Side-chain swaps in a minibinder against DnaJ

The starting design was an 84-residue helical minibinder, modelled with its first and third helices lying against a helix and nearby loops of the molecular chaperone DnaJ. All structures and binding outcomes described here came from computation, and none was measured.

Target sequence, possibly a single domain of DnaJ: MWPDNMAVGPIREWPGQLTDSVNRRPSPFTRNVREEGESWTQKRAVPFSDTLALLDRELEFLGAADTELLLAIPPQKFRLDGKPYADAKAEHPGVILSFRTKLGALSYPCDTFTTWQDNLRAIALALEALRKVDRYGVTKHGEQYRGFMAIESGRAMPAGFSGKSDAWAFIKRSGGYDPDETPTKRLIRDALRKTHPDHGGESADFQRVTAAEQYLKQNGYL

Starting binder sequence: DDDDNEEEMEALVDEIEAELGDEQRRLIEQVRREIDSPNSVNFVLLVARAARDGNRDALEALKEEARRLGLDPVVEVVERLLRS

Binder residues M9, L12, F43 and L46 covered a nonpolar surface that included target F29, F113, L125, A129 and V133. Around it, binder D2, E8 and E15 formed salt bridges with target K132, R121 and R25, respectively, and binder R49 paired with target E152. The binder's fourth helix rested against target F148.

The first variant was A11D+E65Q. Binder A11 had grazed target P28, and binder E65 had grazed target Q144. The prediction was that, if tested, this variant should come out far behind the starting design. It could not be placed reliably on the target, so there were no new contacts to show which swap was responsible.

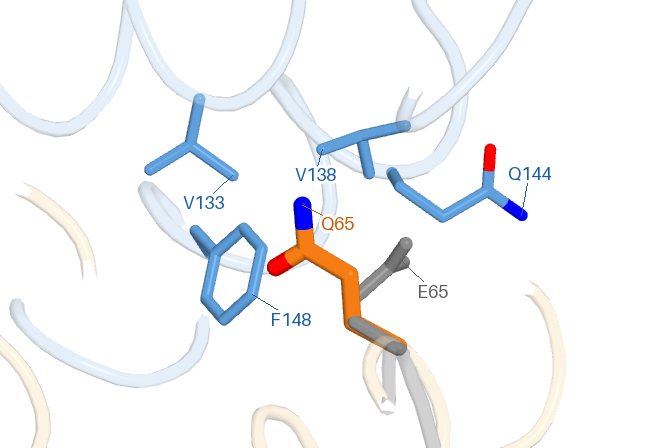
E65Q is overlaid on the earlier pose near target V133, V138, Q144 and F148, with the old side chain gray, the new one orange and target residues blue. Dashes in these pictures mark polar contacts in a single prediction; the discussion ignores those that don't recur across predictions.

In D2K+N5W+D57I, the swaps replaced the binder's salt bridge partner for target K132, an asparagine hydrogen-bonded to target E128, and an aspartate with no lasting contact. The predicted effect on binding was highly detrimental. The binder adopted a different pose, with its K2 and W5 disengaged and its I57 against target Y108, A122 and I123. Losing the polar anchors near the N-terminus may have allowed the move.

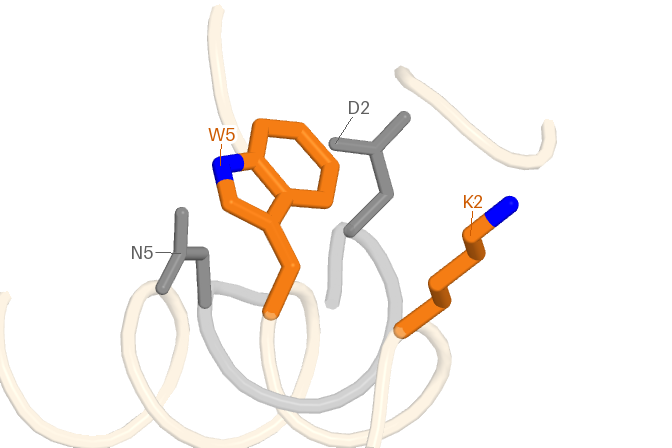
N5W and D2K are shown with the old binder superimposed on the variant's pose.

E8D+E15Y+L45I altered the glutamates paired with target R121 and R25, along with a leucine loosely touching target L125, A126 and A129. With these swaps, modelled binding came out much weaker than for the starting design. Binder D8 still reached target R121 and added a salt bridge to R31, while binder Y15 lay against target R25, T112 and F113. Binder I45 had no steady contact, and binder N5 and L12 lost some packing, suggesting that the interface fitted less well despite the new charge pairing.

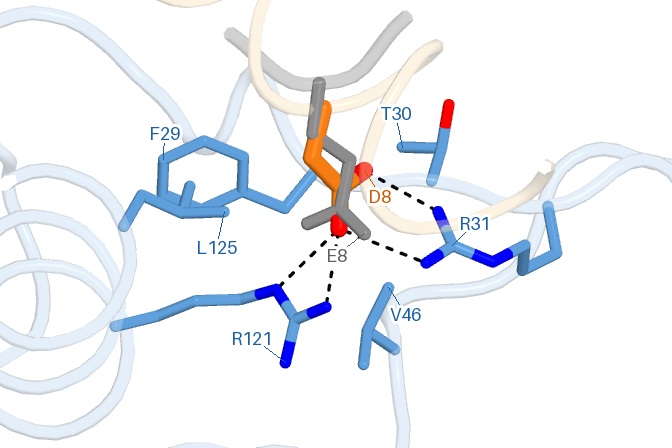
E8D is shown among target F29, R31, R121 and L125.

E15D+E19D+L45I shortened two binder glutamates that had contacted target R25 and repeated the leucine swap. The variant's predicted affinity for the target decreased sharply, and no dependable pose emerged. Aspartate has less reach than glutamate and is less favorable in a helix, so the first helix may have suffered, although L45I could also have contributed.

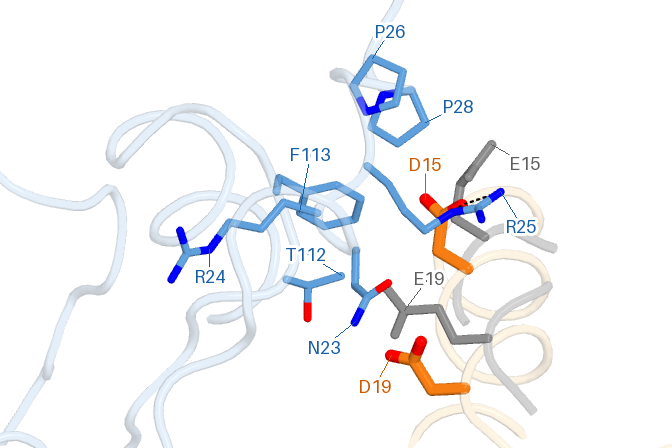
E15D and E19D appear beside target R25, P28, T112 and F113.

E8D+L20F+E65R changed the partner of target R121, a binder loop leucine without a steady contact, and the glutamate near target Q144. Together the swaps made computed binding much weaker. The binder's placement was too uncertain to explain the loss, though this was the second poor result involving its E65.

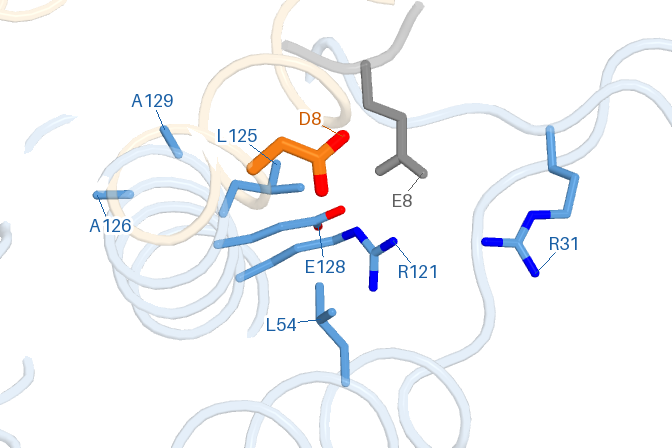
E8D is overlaid on the earlier pose near target R31, L54, R121 and L125.

E7D+L45D+N55Q involved only glancing contacts: binder E7 with target N32, binder L45 with the target helix around A126, and binder N55 with target I151 and R155. If tested, the variant was expected to fall far behind the starting design. No reliable pose was found. Placing a charged aspartate beside a nonpolar surface was a plausible cause, but that swap was not isolated.

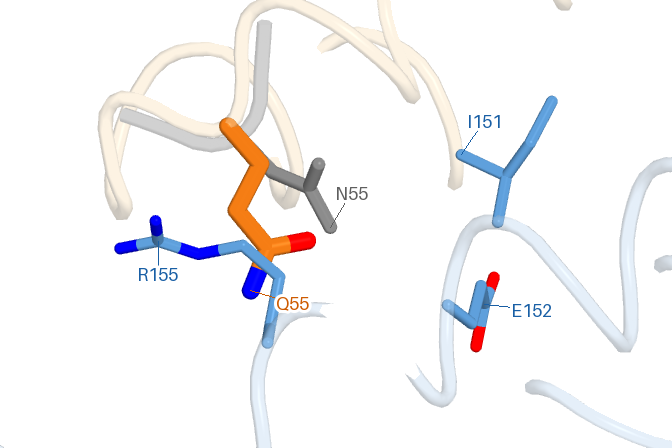
N55Q is overlaid on the earlier pose beside target I151, E152 and R155.

N55Q+L62I+R68W repeated the loop swap and changed two residues of the fourth helix, where binder L62 had rested on target F148 and binder R68 had brushed target Q144. The predicted effect on binding was about neutral, and the starting design remained the best design so far. Binder Q55 stayed peripheral, I62 lost its contact, and W68 settled against target Y136. Either these edge contacts mattered little or the gains offset the losses.

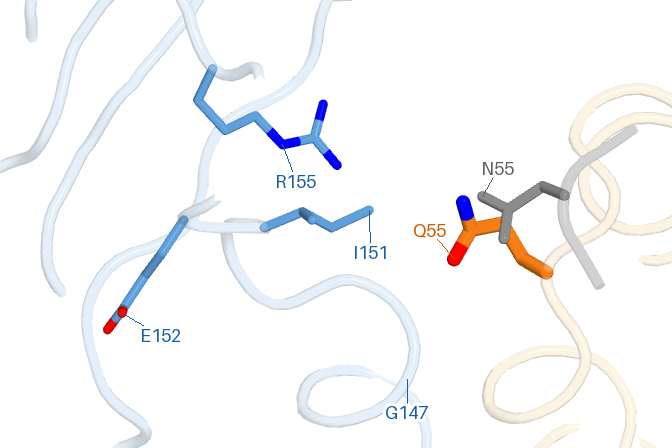
N55Q is shown with target G147, I151, E152 and R155.

Next came N5H+A18E. Binder N5 had lain against target L125 and hydrogen-bonded to E128, while binder A18 had only just reached target R25. With this pair, predicted binding came out stronger than for the starting design. Binder H5 kept the asparagine's contacts and added target L54, and binder E18 took over from E19 against target R25. Histidine probably suited the site by offering a ring for packing while still hydrogen-bonding, and glutamate brought a complementary charge toward the arginine. Neither could be credited alone, and both were carried forward in the best design so far.

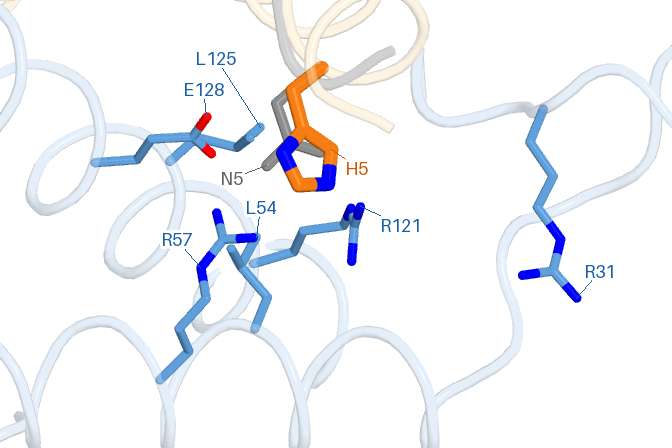
N5H is shown among target L54, R57, L125 and E128.

On that background, E8D+D57A+R68A changed the partner of target R121, an aspartate skimming target G147, and an arginine that now formed a salt bridge with target E143. The variant's computed affinity was roughly maintained, and the swaps were not kept. Binder D8 paired with target R31 and R121, binder A57 stayed near target G147, and binder A68 had no lasting contact. Aspartate therefore seemed tolerable at position 8, hinting that the earlier losses with E8D owed more to the accompanying swaps.

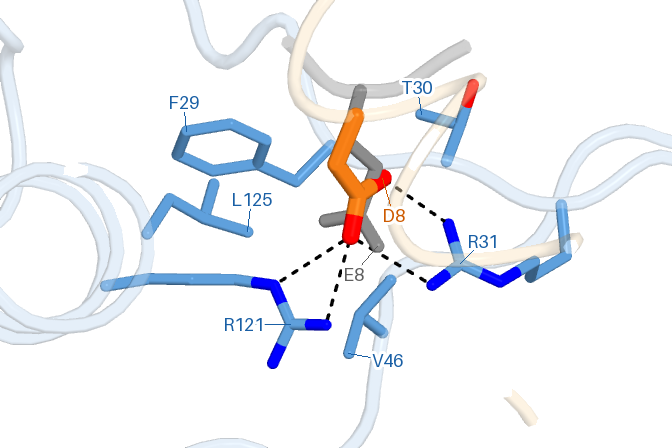
E8D appears with target F29, R31, R121 and L125.

D2E+D4H+E65K replaced three acidic binder residues. D2 had paired with target K132, binder D4 had brushed target R31, and binder E65 now lay against target V133. The combination made predicted binding much weaker and left no trustworthy pose. Reducing the binder's negative charge may have been costly at a site bordered by basic residues, but no contacts were available to confirm this.

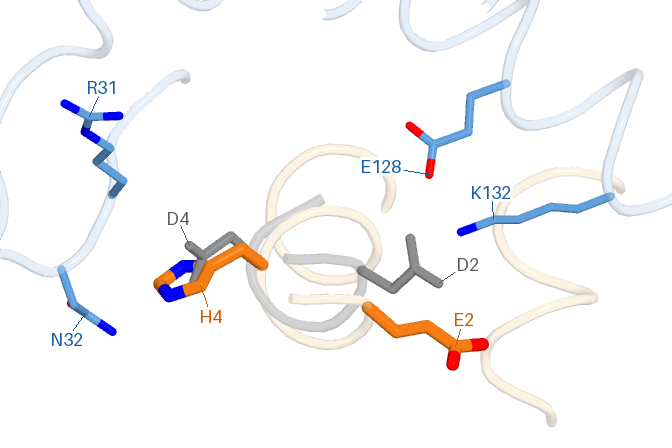
D2E and D4H are overlaid on the earlier pose near target R31, N32, E128 and K132.

In L12Y+E15V+E64D, the old leucine had sat among target F29, F113, A122 and L125. Binder E15 had paired with target R25 while touching P28 and F113, and binder E64 had no steady partner. If tested, this variant was expected to come out ahead of the best design so far. Binder Y12 contacted target F29, F113 and A122, and binder V15 lay against target R25 and F113. Binder E18 now supplied the salt bridge to R25, while D64 stayed off the target.

An aromatic ring plausibly suited the two target phenylalanines, and the compact valine may have fitted where tyrosine and aspartate had not, particularly with a neighboring glutamate available to pair with the arginine. The individual contributions were unresolved. All three swaps were carried forward into the new best design so far.

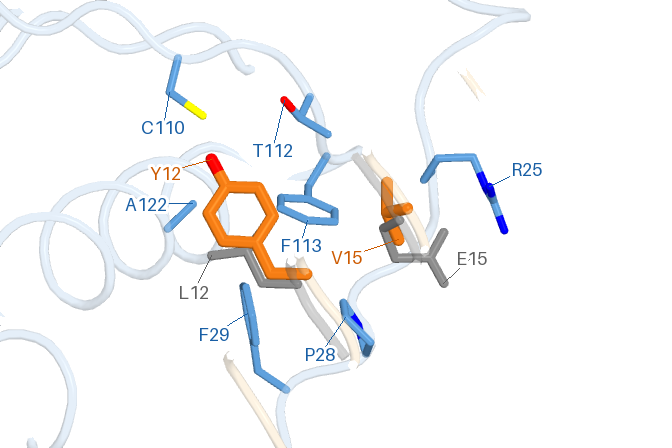
L12Y and E15V are shown against target R25, P28, F29, F113 and A122.

E18Q+R68S removed the binder charge paired with target R25 and an arginine that now lightly touched target D134. The modelled effect on binding was essentially neutral, and neither swap was adopted. Binder Q18 lay against target R25 and hydrogen-bonded to it, while binder S68 grazed target V138. A neutral hydrogen-bonding side chain apparently could stand in for this salt bridge.

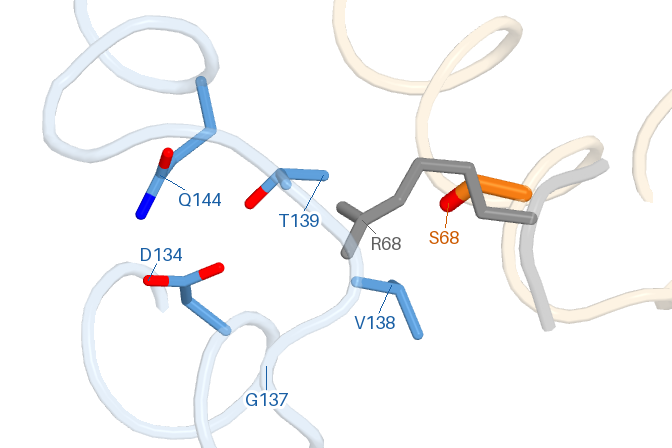
R68S is shown near target D134, V138 and Q144.

D1S+R68D changed two binder residues in faint contact with target R57 and D134, respectively. With these swaps, predicted binding came out about equal to that of the best design so far, which was retained. Neither new residue held a contact. Binder position 68 had now accepted tryptophan, alanine, serine and aspartate, suggesting that it contributed little.

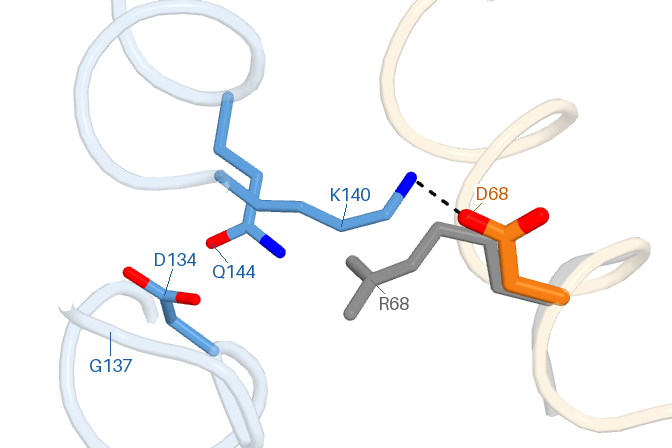
R68D is shown near target D134, G137, K140 and Q144.

E8D+E18R+R49Y altered the glutamates paired with target R121 and R25, plus an arginine resting on target A126. The variant's predicted affinity decreased. The pose shifted, and although binder D8 again bridged to target R31 and R121, binder R18 put a positive charge beside target R25, and binder Y49 scarcely reached target A126. Since E8D had been tolerated once, charge repulsion or lost packing at position 49 seemed the likelier cause.

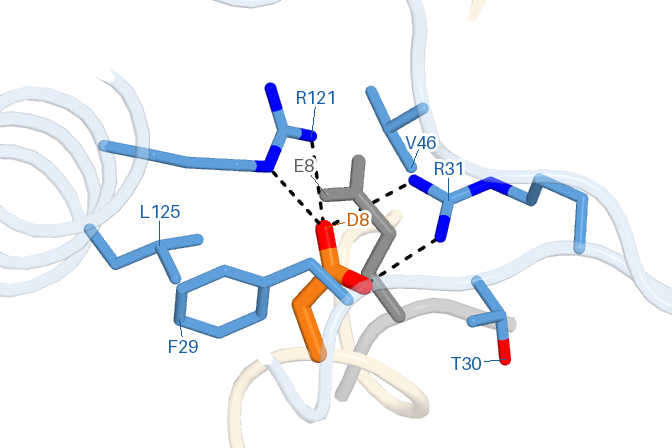
E8D is drawn beside target F29, R31, V46, R121 and L125.

In H5F+N42I, the old histidine had touched target L54 and L125 and hydrogen-bonded to E128, and the asparagine had lain against target A129 and K132. The pair made modelled binding much weaker. Binder I42 kept the same neighbors, but binder F5 lost the hydrogen bond and both leucine contacts, lying against target E128 and K132. Taken with the N5W variant, this suggested that position 5 needed a modestly sized polar side chain more than a large ring. A cost from N42I could not be excluded.

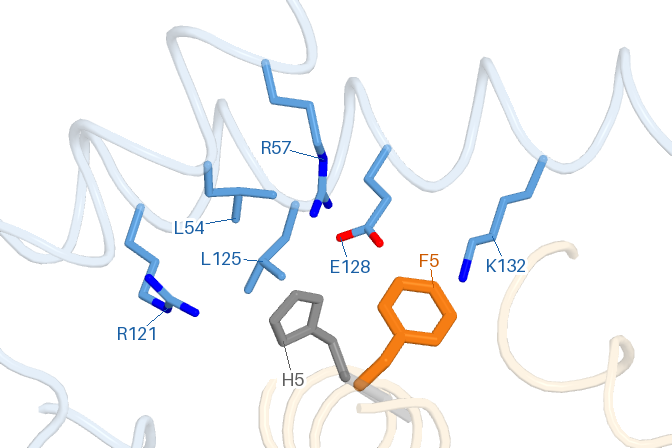
H5F is shown among target L54, L125, E128 and K132.

E7N+Y12A+D53F replaced a glutamate now paired with target K43, the tyrosine lodged against target F29, F113 and A122, and an aspartate without a steady contact. In a test, this variant was expected to trail far behind the best design so far. It had no well-defined placement. Cutting tyrosine back to alanine probably left the aromatic patch uncovered, although the other swaps may have added to the loss.

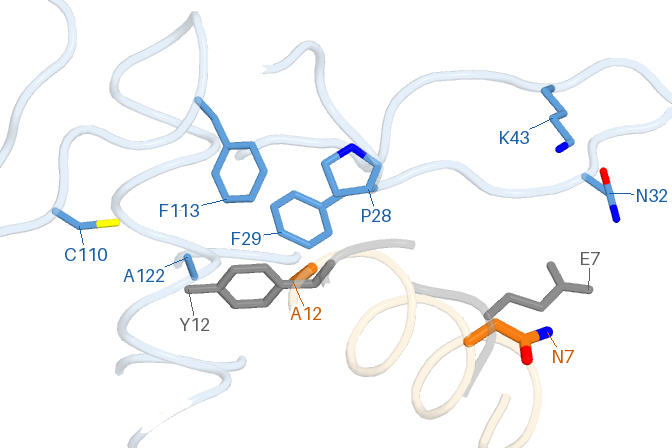
Y12A and E7N appear with target F29, N32, K43, F113 and A122.

E8T+F43N+E65R changed the glutamate that touched target F29 and L125 and paired with R121, along with two binder residues resting on target V133. The predicted effect on binding was severely detrimental. The binder took a different pose, with its T8 disengaged and its N43 and R65 hydrogen-bonding to the target backbone around R79 and L80. Removing both a salt bridge and a nonpolar contact probably undermined the original site.

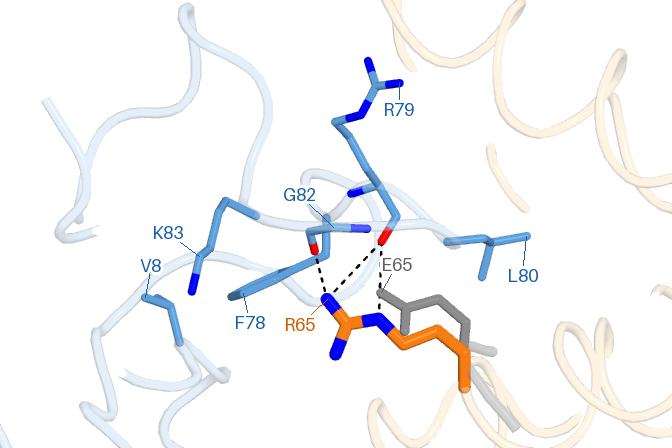
E65R is shown near target F78, R79, L80 and G82, with the old binder superimposed on the variant's pose.

The best design overall carried N5H+L12Y+E15V+A18E+E64D. It was predicted to bind far better than the starting design, and its interface was modelled with confidence.

Final binder sequence: DDDDHEEEMEAYVDVIEEELGDEQRRLIEQVRREIDSPNSVNFVLLVARAARDGNRDALEALKDEARRLGLDPVVEVVERLLRS

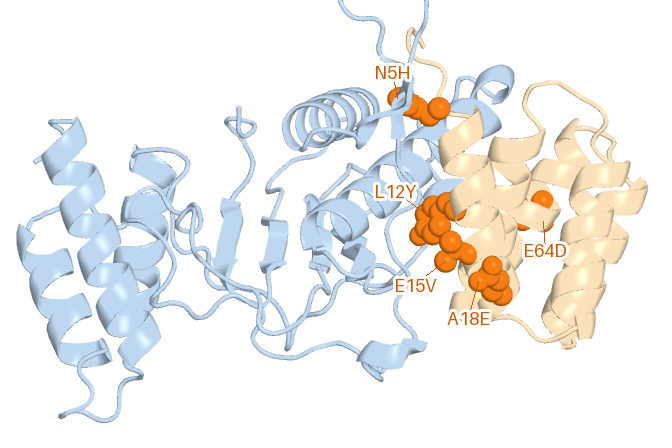
The whole final complex shows the target in pale blue and the binder in pale orange, with side chains that differ from the start as orange spheres.

For this target, the predictions favored a nonpolar core with complementary polar residues around it. On the binder's first helix, that meant an aromatic side chain at position 12 against target F29 and F113, together with a compact nonpolar one at 15. Binder M9, F43 and L46 covered the target helix from L125 to V133, although M9 and L46 were never varied. At the rim, the favored choices were histidine at binder position 5 for target L54, L125 and E128, an acid at 8 for target R121, and glutamate or glutamine at 18 for target R25. Binder position 68 tolerated widely different side chains.

The predictions disfavored variants with a large hydrophobic ring at binder position 5, alanine at 12, tyrosine or aspartate at 15, a positive charge at 18, or asparagine at 43. Every variant that replaced binder D2, L45 or E65 also fared much worse. Because the swaps always came in groups, these were cautions drawn from combinations, with no single swap shown to be the cause.